The target was a bacterial glycosyltransferase family 2 protein.

Target sequence: MTFDHAAPTVRLSVVLPAFNEAENIPRAITAAVDALERLNISFEIIVVDDGSHDDTGTLAQAAQREDPRVRAVHHPRNRGYGAALKSGILSAGRADLLHRRGSAV

Starting nanobody, numbered sequentially along the chain: QVQLVQSGGGLVQAGGSLRLSCAASVRLDSNYVLGWYRQAPGKQRELVADIVGYGRTYYADSGKGRFTISRDNAKNTVYLQMNRLKPEDTAVYYCHARVRFSPGSEAWGQGTQVTVSS

Structure prediction before any mutation:
């Protein structure tokens, strides 16, 4: 599998915080991708593994390898839903910065 | 637990066509990546085509433009239409299914021989 790793402008970032969600994370990512593909816009999905003890983090990394629109962010320990959400939003800030510069036309 | 039962295949002359079928034991939805692989004698098994989500497809260069993967969700069946067959397409063809974003969750069909005579 060959990817073009050029960093396209992303119109929408979706943050998925996860803690010990190994059984659910594949379906959650699938649902997000399916919904966003229907919008026919460029997007990314940011999975924030909030220090999981199960396979959540490993699955998030595998998803990133499987679909370049998926990115994984890992906390070294559980910091809670709000911190995980903030981490995902801050990771999306580069897409927001690129989007805002493009929008300022 | 996904069981895949293949049909189709056989002997065909170069330039001919074949359609491979693969019936699944579970409801096929967007959670599955469905595909076809092939393995020629002395070679590694290689991806031929796959289909995911709402029908997004990928084709390996060896069959691009000649092969079409499709799915019939009502019949829980995935197909590989192979046109303009070449002797180099001779191989055992395998149906494959896995859950998206879950790499340890795959199943294989039993394999079917495709032989293309020159």

Every structure and every verdict on binding here came from computation, not from laboratory measurement.

The first candidate made four substitutions across the nanobody's binding loops: Leu28→Ile in CDR1, Tyr54→Asp in CDR2, and Ser102→Tyr and Ser105→Thr in CDR3. By the score it was inferior to the starting design, which remained the reference, meaning the best design so far and the base for the next candidate. Tyr54 had rested against the target's Asp34, whereas Asp54 put a negative charge near both Asp34 and Glu37. That repulsion plausibly hurt, although no substitution was tested alone here. Tyr102 kept serine's contact with target Pro26 and also reached Leu59, and the binder's Arg100 gained a salt bridge to target Asp67. Positions 28 and 105 made no stable contact before or after.

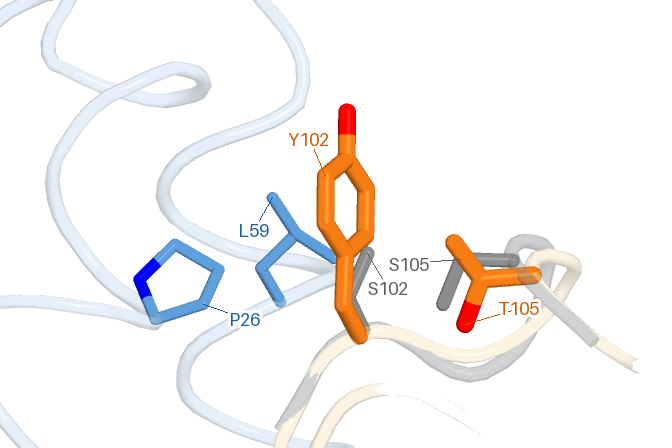
Ser102→Tyr and Ser105→Thr with target Pro26 and Leu59, showing old side chains in gray, new ones in orange and target residues in blue. In every panel, a dashed line is a polar contact in that particular model; some don't hold up in repeat predictions, and the text doesn't count them.

Next came Gly53→Arg in CDR2, which also scored as inferior to the reference. Neither glycine nor arginine engaged the target consistently. Elsewhere, the binder's Arg100 picked up a salt bridge to target Asp67, and its Arg56 no longer sat near the like charge of target Arg69. Both shifts looked helpful, so the contacts did not explain the result.

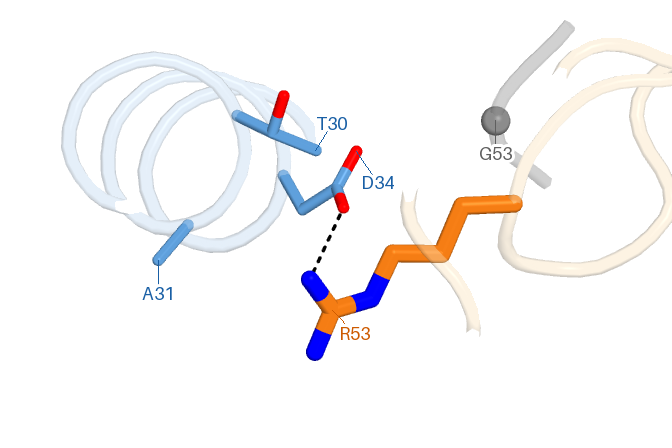
Gly53→Arg with target Thr30, Ala31 and Asp34.

Tyr54→Ile, in the same loop, was superior by the score and became the new reference. Where tyrosine had touched only Asp34, isoleucine lay against Asp34, Glu37 and Arg38 along a target helix. Charged residues have hydrocarbon segments beneath their polar tips, and a compact, branched side chain may have fitted against those segments better than the aromatic ring did. Unlike aspartate, it also brought no negative charge to this acidic patch.

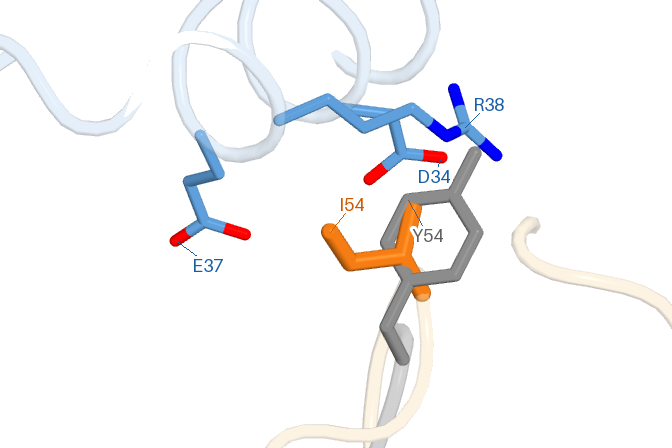
Tyr54→Ile with target Asp34, Glu37 and Arg38.

With Ile54 in place, the next candidate carried Val52→Arg in CDR2. It scored about level with the reference and was not kept. Valine had made no lasting contact, and arginine only grazed the target's Glu66. The charges were complementary, but so slight an encounter apparently added little.

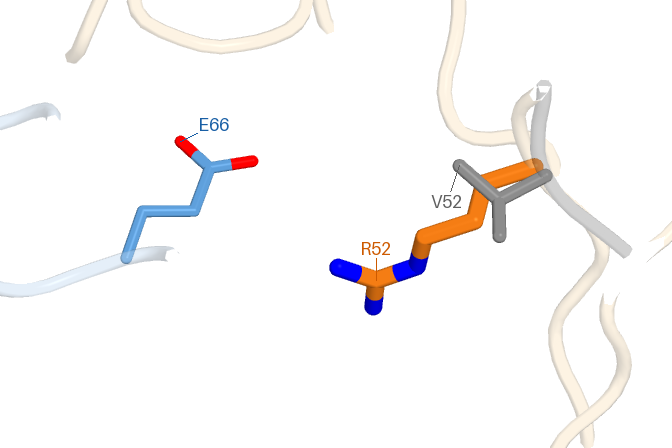
Val52→Arg with target Glu66.

Another CDR2 substitution, Arg56→Tyr, proved far inferior by the score. Arginine had formed a salt bridge with target Glu37, despite lying close to the positive Arg69. Tyrosine still leaned on Glu37 but could not pair with its charge, and the binder's Ile54 also lost contact with target Asp34. The salt bridge, and perhaps the loop position it supported, seemed to be worth much more than relief from the nearby like charge.

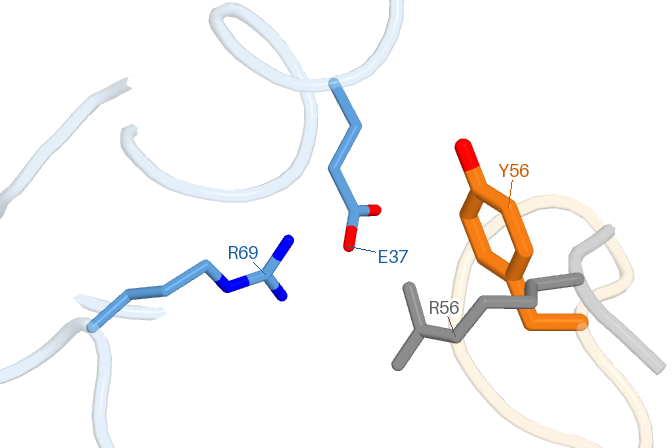
Arg56→Tyr with target Glu37 and Arg69.

Val52→Arg and Tyr58→Asn in CDR2 were then combined with Ser102→Asp and Glu106→Asp in CDR3. The score rated this candidate inferior. This time Arg52 made a salt bridge to target Glu66, but the binder's Ile54 slipped away from target Glu37. Asp102 touched target Pro26 as serine had, while positions 58 and 106 still had no regular partner. One possible cost was placing a carboxylate, which prefers water, against a nonpolar proline ring, but the combination left the cause uncertain.

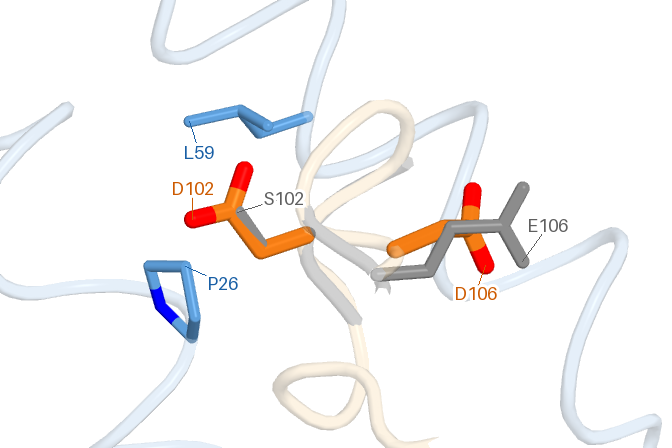
Ser102→Asp and Glu106→Asp with target Pro26 and Leu59.

On its own, Tyr58→Asn was roughly tied with the reference by the score, and Tyr58 stayed. Neither side chain held a contact with the target. The binder's Ile54 again lost touch with target Glu37, which suggested that neither this loss nor Asn58 was enough to account for the previous candidate's decline.

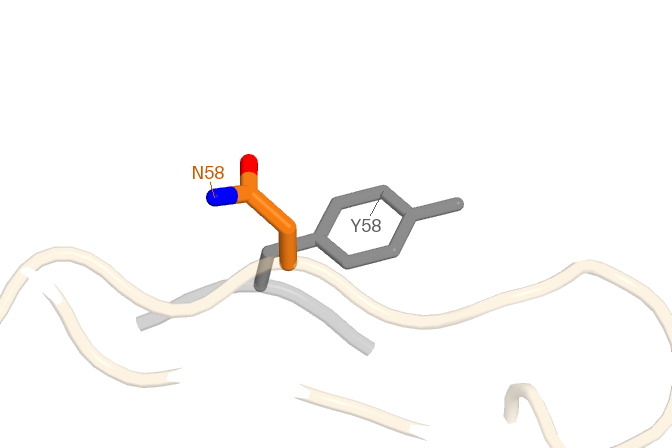
Tyr58→Asn, with no target residue near enough to be drawn.

The following candidate joined Arg56→Glu in CDR2 to Arg100→His, Phe101→Leu and Pro103→Ile in CDR3. It was far inferior by the score. In the reference, Arg56 and Arg100 had formed salt bridges with target Glu37 and Asp34, respectively, Phe101 had nestled between two helical stretches of the target, and Pro103 had rested on target Ala62. The variant could not be placed reliably on the target, so its new contacts were unknown. Reversing one charge, largely removing another and reshaping the nonpolar contacts could all have contributed.

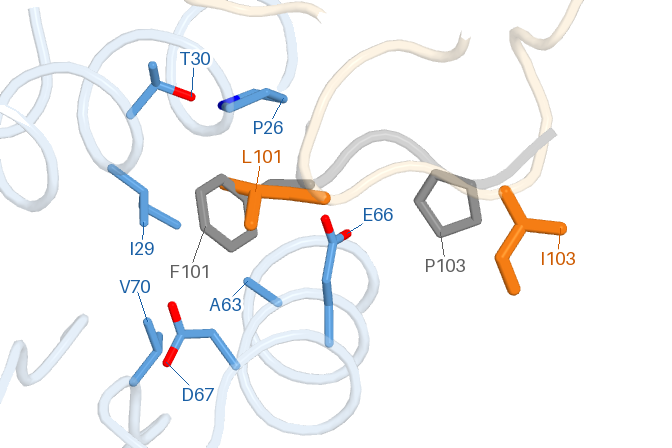
Phe101→Leu and Pro103→Ile, overlaid on the reference pose, with target residues including Pro26, Ile29, Ala63 and Glu66.

Asn31→Tyr in CDR1, Gly53→Lys and Arg56→Gly in CDR2, and Arg98→Trp in CDR3 came as one set, which scored as far inferior to the reference. Asn31 had only brushed target Arg27 and Thr30, and Gly53 had just reached Asp34. The arginines had done more, with Arg56 pairing with target Glu37 and Arg98 with Glu66. No trustworthy arrangement of the complex emerged. Losing two salt bridges was a likely cause, and a new lysine elsewhere in CDR2 evidently did not compensate.

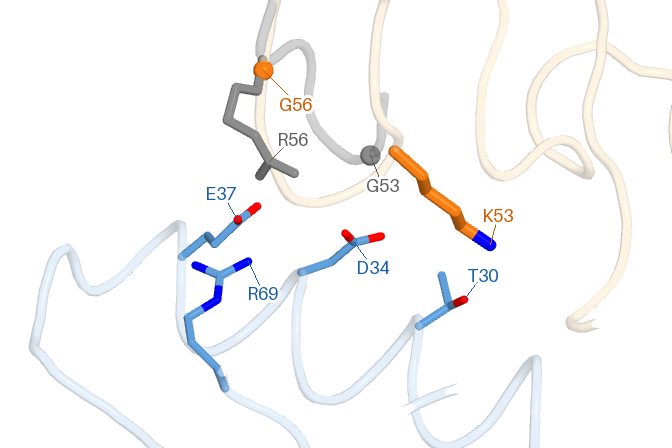
Arg56→Gly and Gly53→Lys, overlaid on the reference pose, with target Thr30, Asp34, Glu37 and Arg69.

Phe101→Leu in CDR3 was then tried alone. By the score, the candidate was far inferior. Phenylalanine had made the broadest contact of any binder residue, lying against target Pro26, Ile29 and Thr30 from one helix and Ala63, Glu66 and the loop residue Asp67 from a second stretch. It had also formed a backbone hydrogen bond with Glu66. With leucine, the prediction no longer settled on a convincing complex. Being hydrophobic was therefore not sufficient here, and the site probably needed the size and flat face of an aromatic ring.

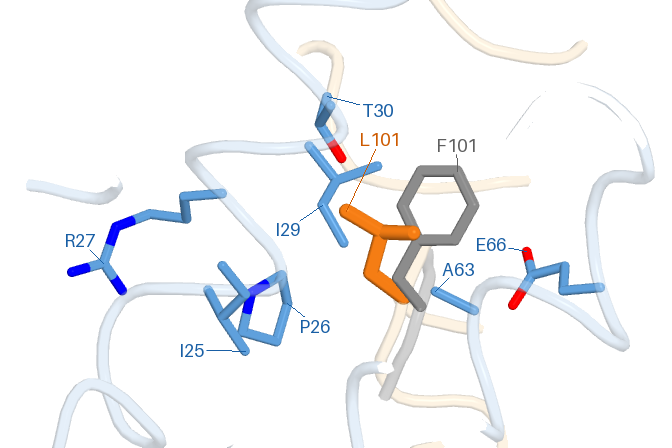
Phe101→Leu, overlaid on the reference pose, with target residues including Pro26, Ile29, Thr30, Ala63 and Glu66.

A candidate with Gly53→Leu and Ile54→Gly in CDR2, plus Arg98→Gln and Arg100→Ser in CDR3, came out far inferior by the score. It gave up the isoleucine that had covered target Asp34, Glu37 and Arg38, and it added bulk where Gly53 had skimmed Asp34. It also removed the charges that had paired with target Glu66 and Asp34. Glutamine and serine can make hydrogen bonds but not salt bridges, which may have mattered, although the binder's placement was too uncertain to show what they did.

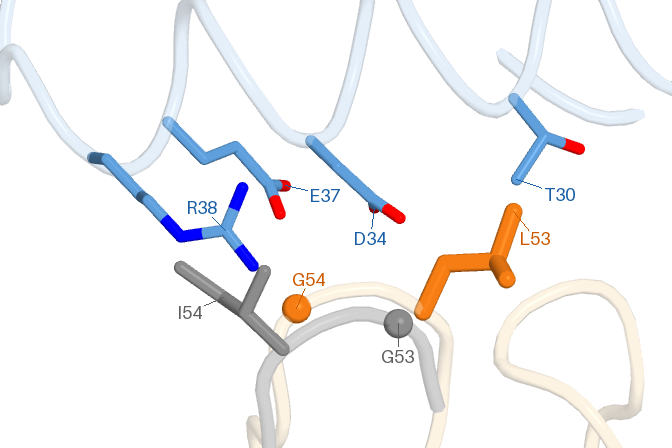
Ile54→Gly and Gly53→Leu, overlaid on the reference pose, with target Thr30, Asp34, Glu37 and Arg38.

Arg56→Glu in CDR2 appeared again, now with Arg98→Lys, Phe101→Leu and Pro103→Ala in CDR3. The score marked the result as far inferior, and there was no dependable model of the complex. Glu56 offered a like charge to target Glu37, arginine's former partner, while Ala103 removed the ring that had met target Ala62. Lys98 kept a positive charge that might have paired with target Glu66. Because Leu101 had already caused a large drop by itself, this candidate could not show whether lysine or alanine was tolerated.

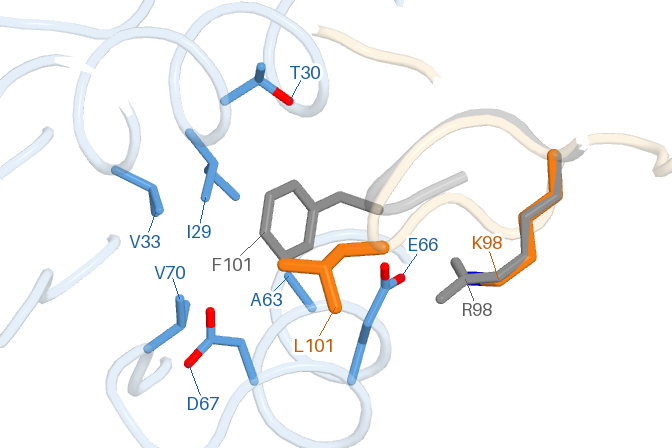
Phe101→Leu and Arg98→Lys, overlaid on the reference pose, with target residues including Ile29, Thr30, Glu66 and Asp67.

Another set spanned all three loops: Asn31→Arg and Val33→Pro in CDR1, Arg56→Asp in CDR2, and Arg98→Val in CDR3. It too was far inferior by the score. The binder's Asn31 had made only glancing contact with target Arg27 and Thr30, as had its Val33 with target Glu66. Once more the arginines that had bridged to Glu37 and Glu66 were gone, and the nanobody's position was left unresolved. The missing charges were a reasonable explanation, though proline might also have distorted the CDR1 backbone.

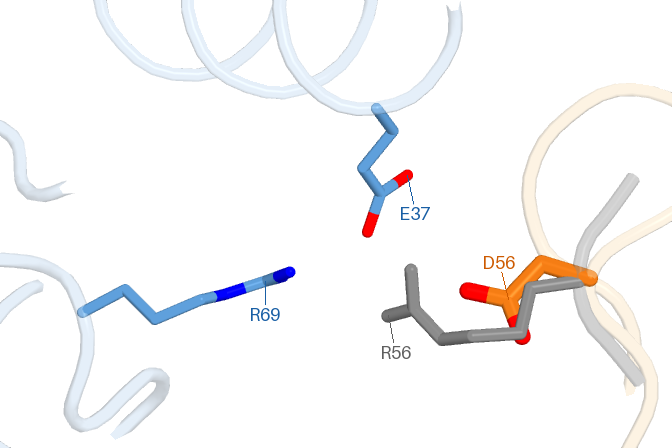
Arg56→Asp, overlaid on the reference pose, with target Glu37 and Arg69.

The single CDR3 substitution Arg100→Tyr scored as far inferior to the reference. Arginine had supplied a salt bridge to target Asp34, and the tyrosine variant yielded no credible binding geometry. With nothing else changed, position 100 clearly mattered in its own right. A rigid, neutral ring was presumably a poor replacement for a flexible, positive side chain on this acidic surface.

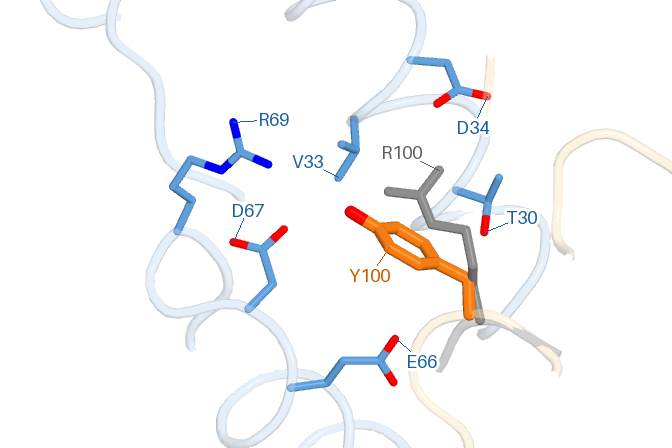
Arg100→Tyr, overlaid on the reference pose, with target residues including Asp34, Glu66, Asp67 and Arg69.

Val52→Arg in CDR2 was next combined with Ser102→Tyr, Ser105→Thr and Glu106→Asp in CDR3. This candidate was superior by the score, and all four substitutions joined Ile54 in the new reference. Arg52 formed a salt bridge with target Glu66 where valine had lacked a partner, and Tyr102 extended serine's contact with target Pro26 to include Leu59. Positions 105 and 106 still made no persistent contact.

The added charge pair and wider nonpolar contact were plausible sources of the gain, but no single substitution could take the credit. Arg52 alone had made little difference, and all four had appeared in inferior candidates, alongside Asp54 or Asp102. Their value seemed to depend on what accompanied them.

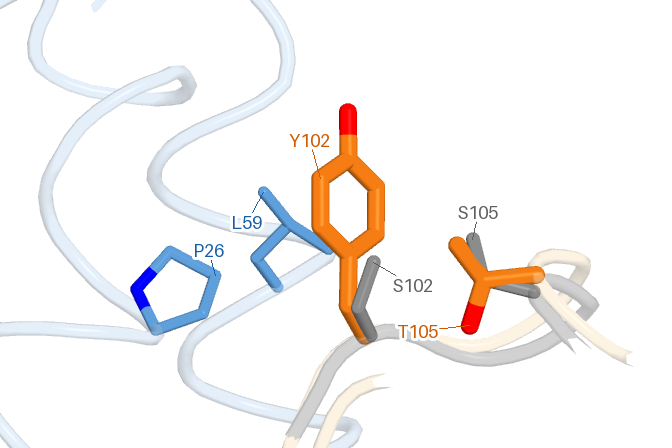
Ser102→Tyr and Ser105→Thr with target Pro26 and Leu59.

On this background, Phe101→Tyr in CDR3 left the score essentially unchanged, and phenylalanine was retained. Tyrosine preserved the contacts with target Pro26, Ile29, Thr30, Ala63, Glu66 and Asp67, along with the backbone hydrogen bond to Glu66. It added a hydrogen bond to Asp67 but lost the contact with target Val33 that phenylalanine made in this reference, so the effects may have cancelled. Set beside the leucine result, this supported the idea that the aromatic ring was what counted.

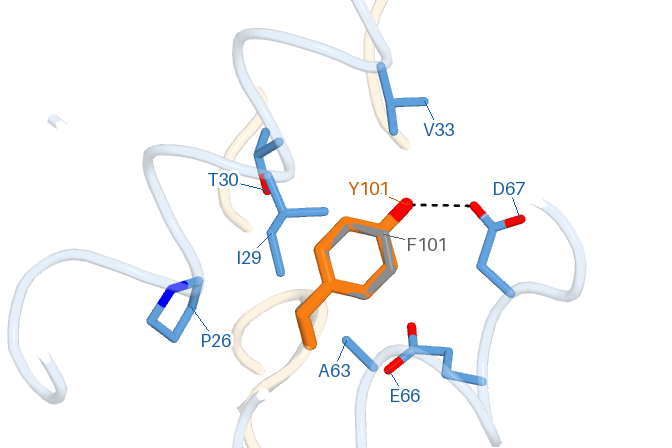
Phe101→Tyr with target Pro26, Ile29, Thr30, Val33, Ala63, Glu66 and Asp67.

Arg98→Tyr, also in CDR3, was inferior by the score and was not carried forward. Tyrosine lay against target Glu66 and hydrogen-bonded to it, replacing arginine's salt bridge. Meanwhile, the binder's Arg100 switched its own salt bridge from target Asp34 to Asp67. The decline could have reflected the lost charge pair, the rearranged neighbor or both.

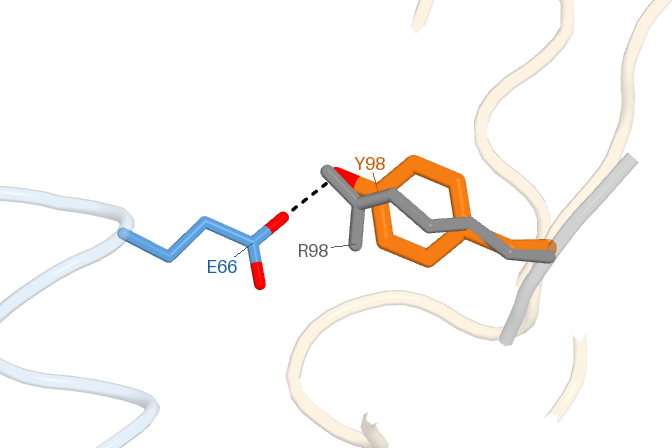
Arg98→Tyr with target Glu66.

The best design overall carried Val52→Arg, Tyr54→Ile, Ser102→Tyr, Ser105→Thr and Glu106→Asp. It was far superior to the starting nanobody by the score, and its interface was predicted with moderate confidence.

Final sequence: QVQLVQSGGGLVQAGGSLRLSCAASVRLDSNYVLGWYRQAPGKQRELVADIRGIGRTYYADSGKGRFTISRDNAKNTVYLQMNRLKPEDTAVYYCHARVRFYPGTDAWGQGTQVTVSS

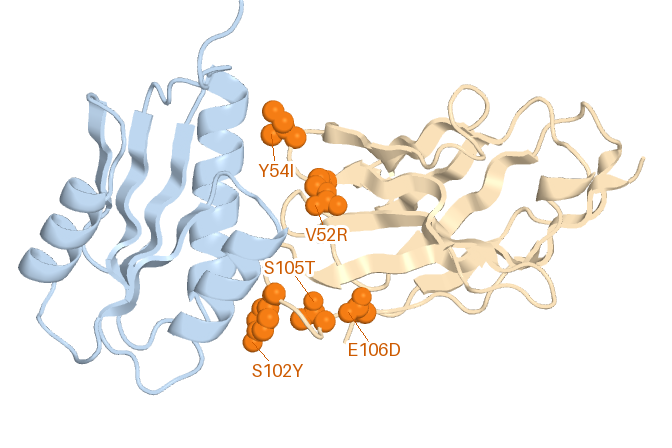
The whole final complex, with the target in pale blue, the binder in pale orange and the side chains that differ from the start as orange spheres.

Against this target, the predictions favored an aromatic anchor surrounded by well-placed positive charges. The anchor was binder position 101, where phenylalanine or tyrosine fitted between the target's helical stretches. The charges were arginines at binder positions 56, 98 and 100, paired with target Glu37, Glu66 and Asp34, respectively. Isoleucine was preferred at position 54, and the best combination added Arg52 facing target Glu66 and Tyr102 over target Pro26 and Leu59. The binder's Ser30, hydrogen-bonded to target Asp34, and its Pro103, against target Ala62, completed the interface, though neither was tested alone.

The predictions argued against leucine at 101, against trading the arginines at 56, 98 or 100 for tyrosine, and against arginine at 53, where the extra charge found no partner. Less directly, they also disfavored acidic side chains at 54 and 56, which faced an already acidic helix.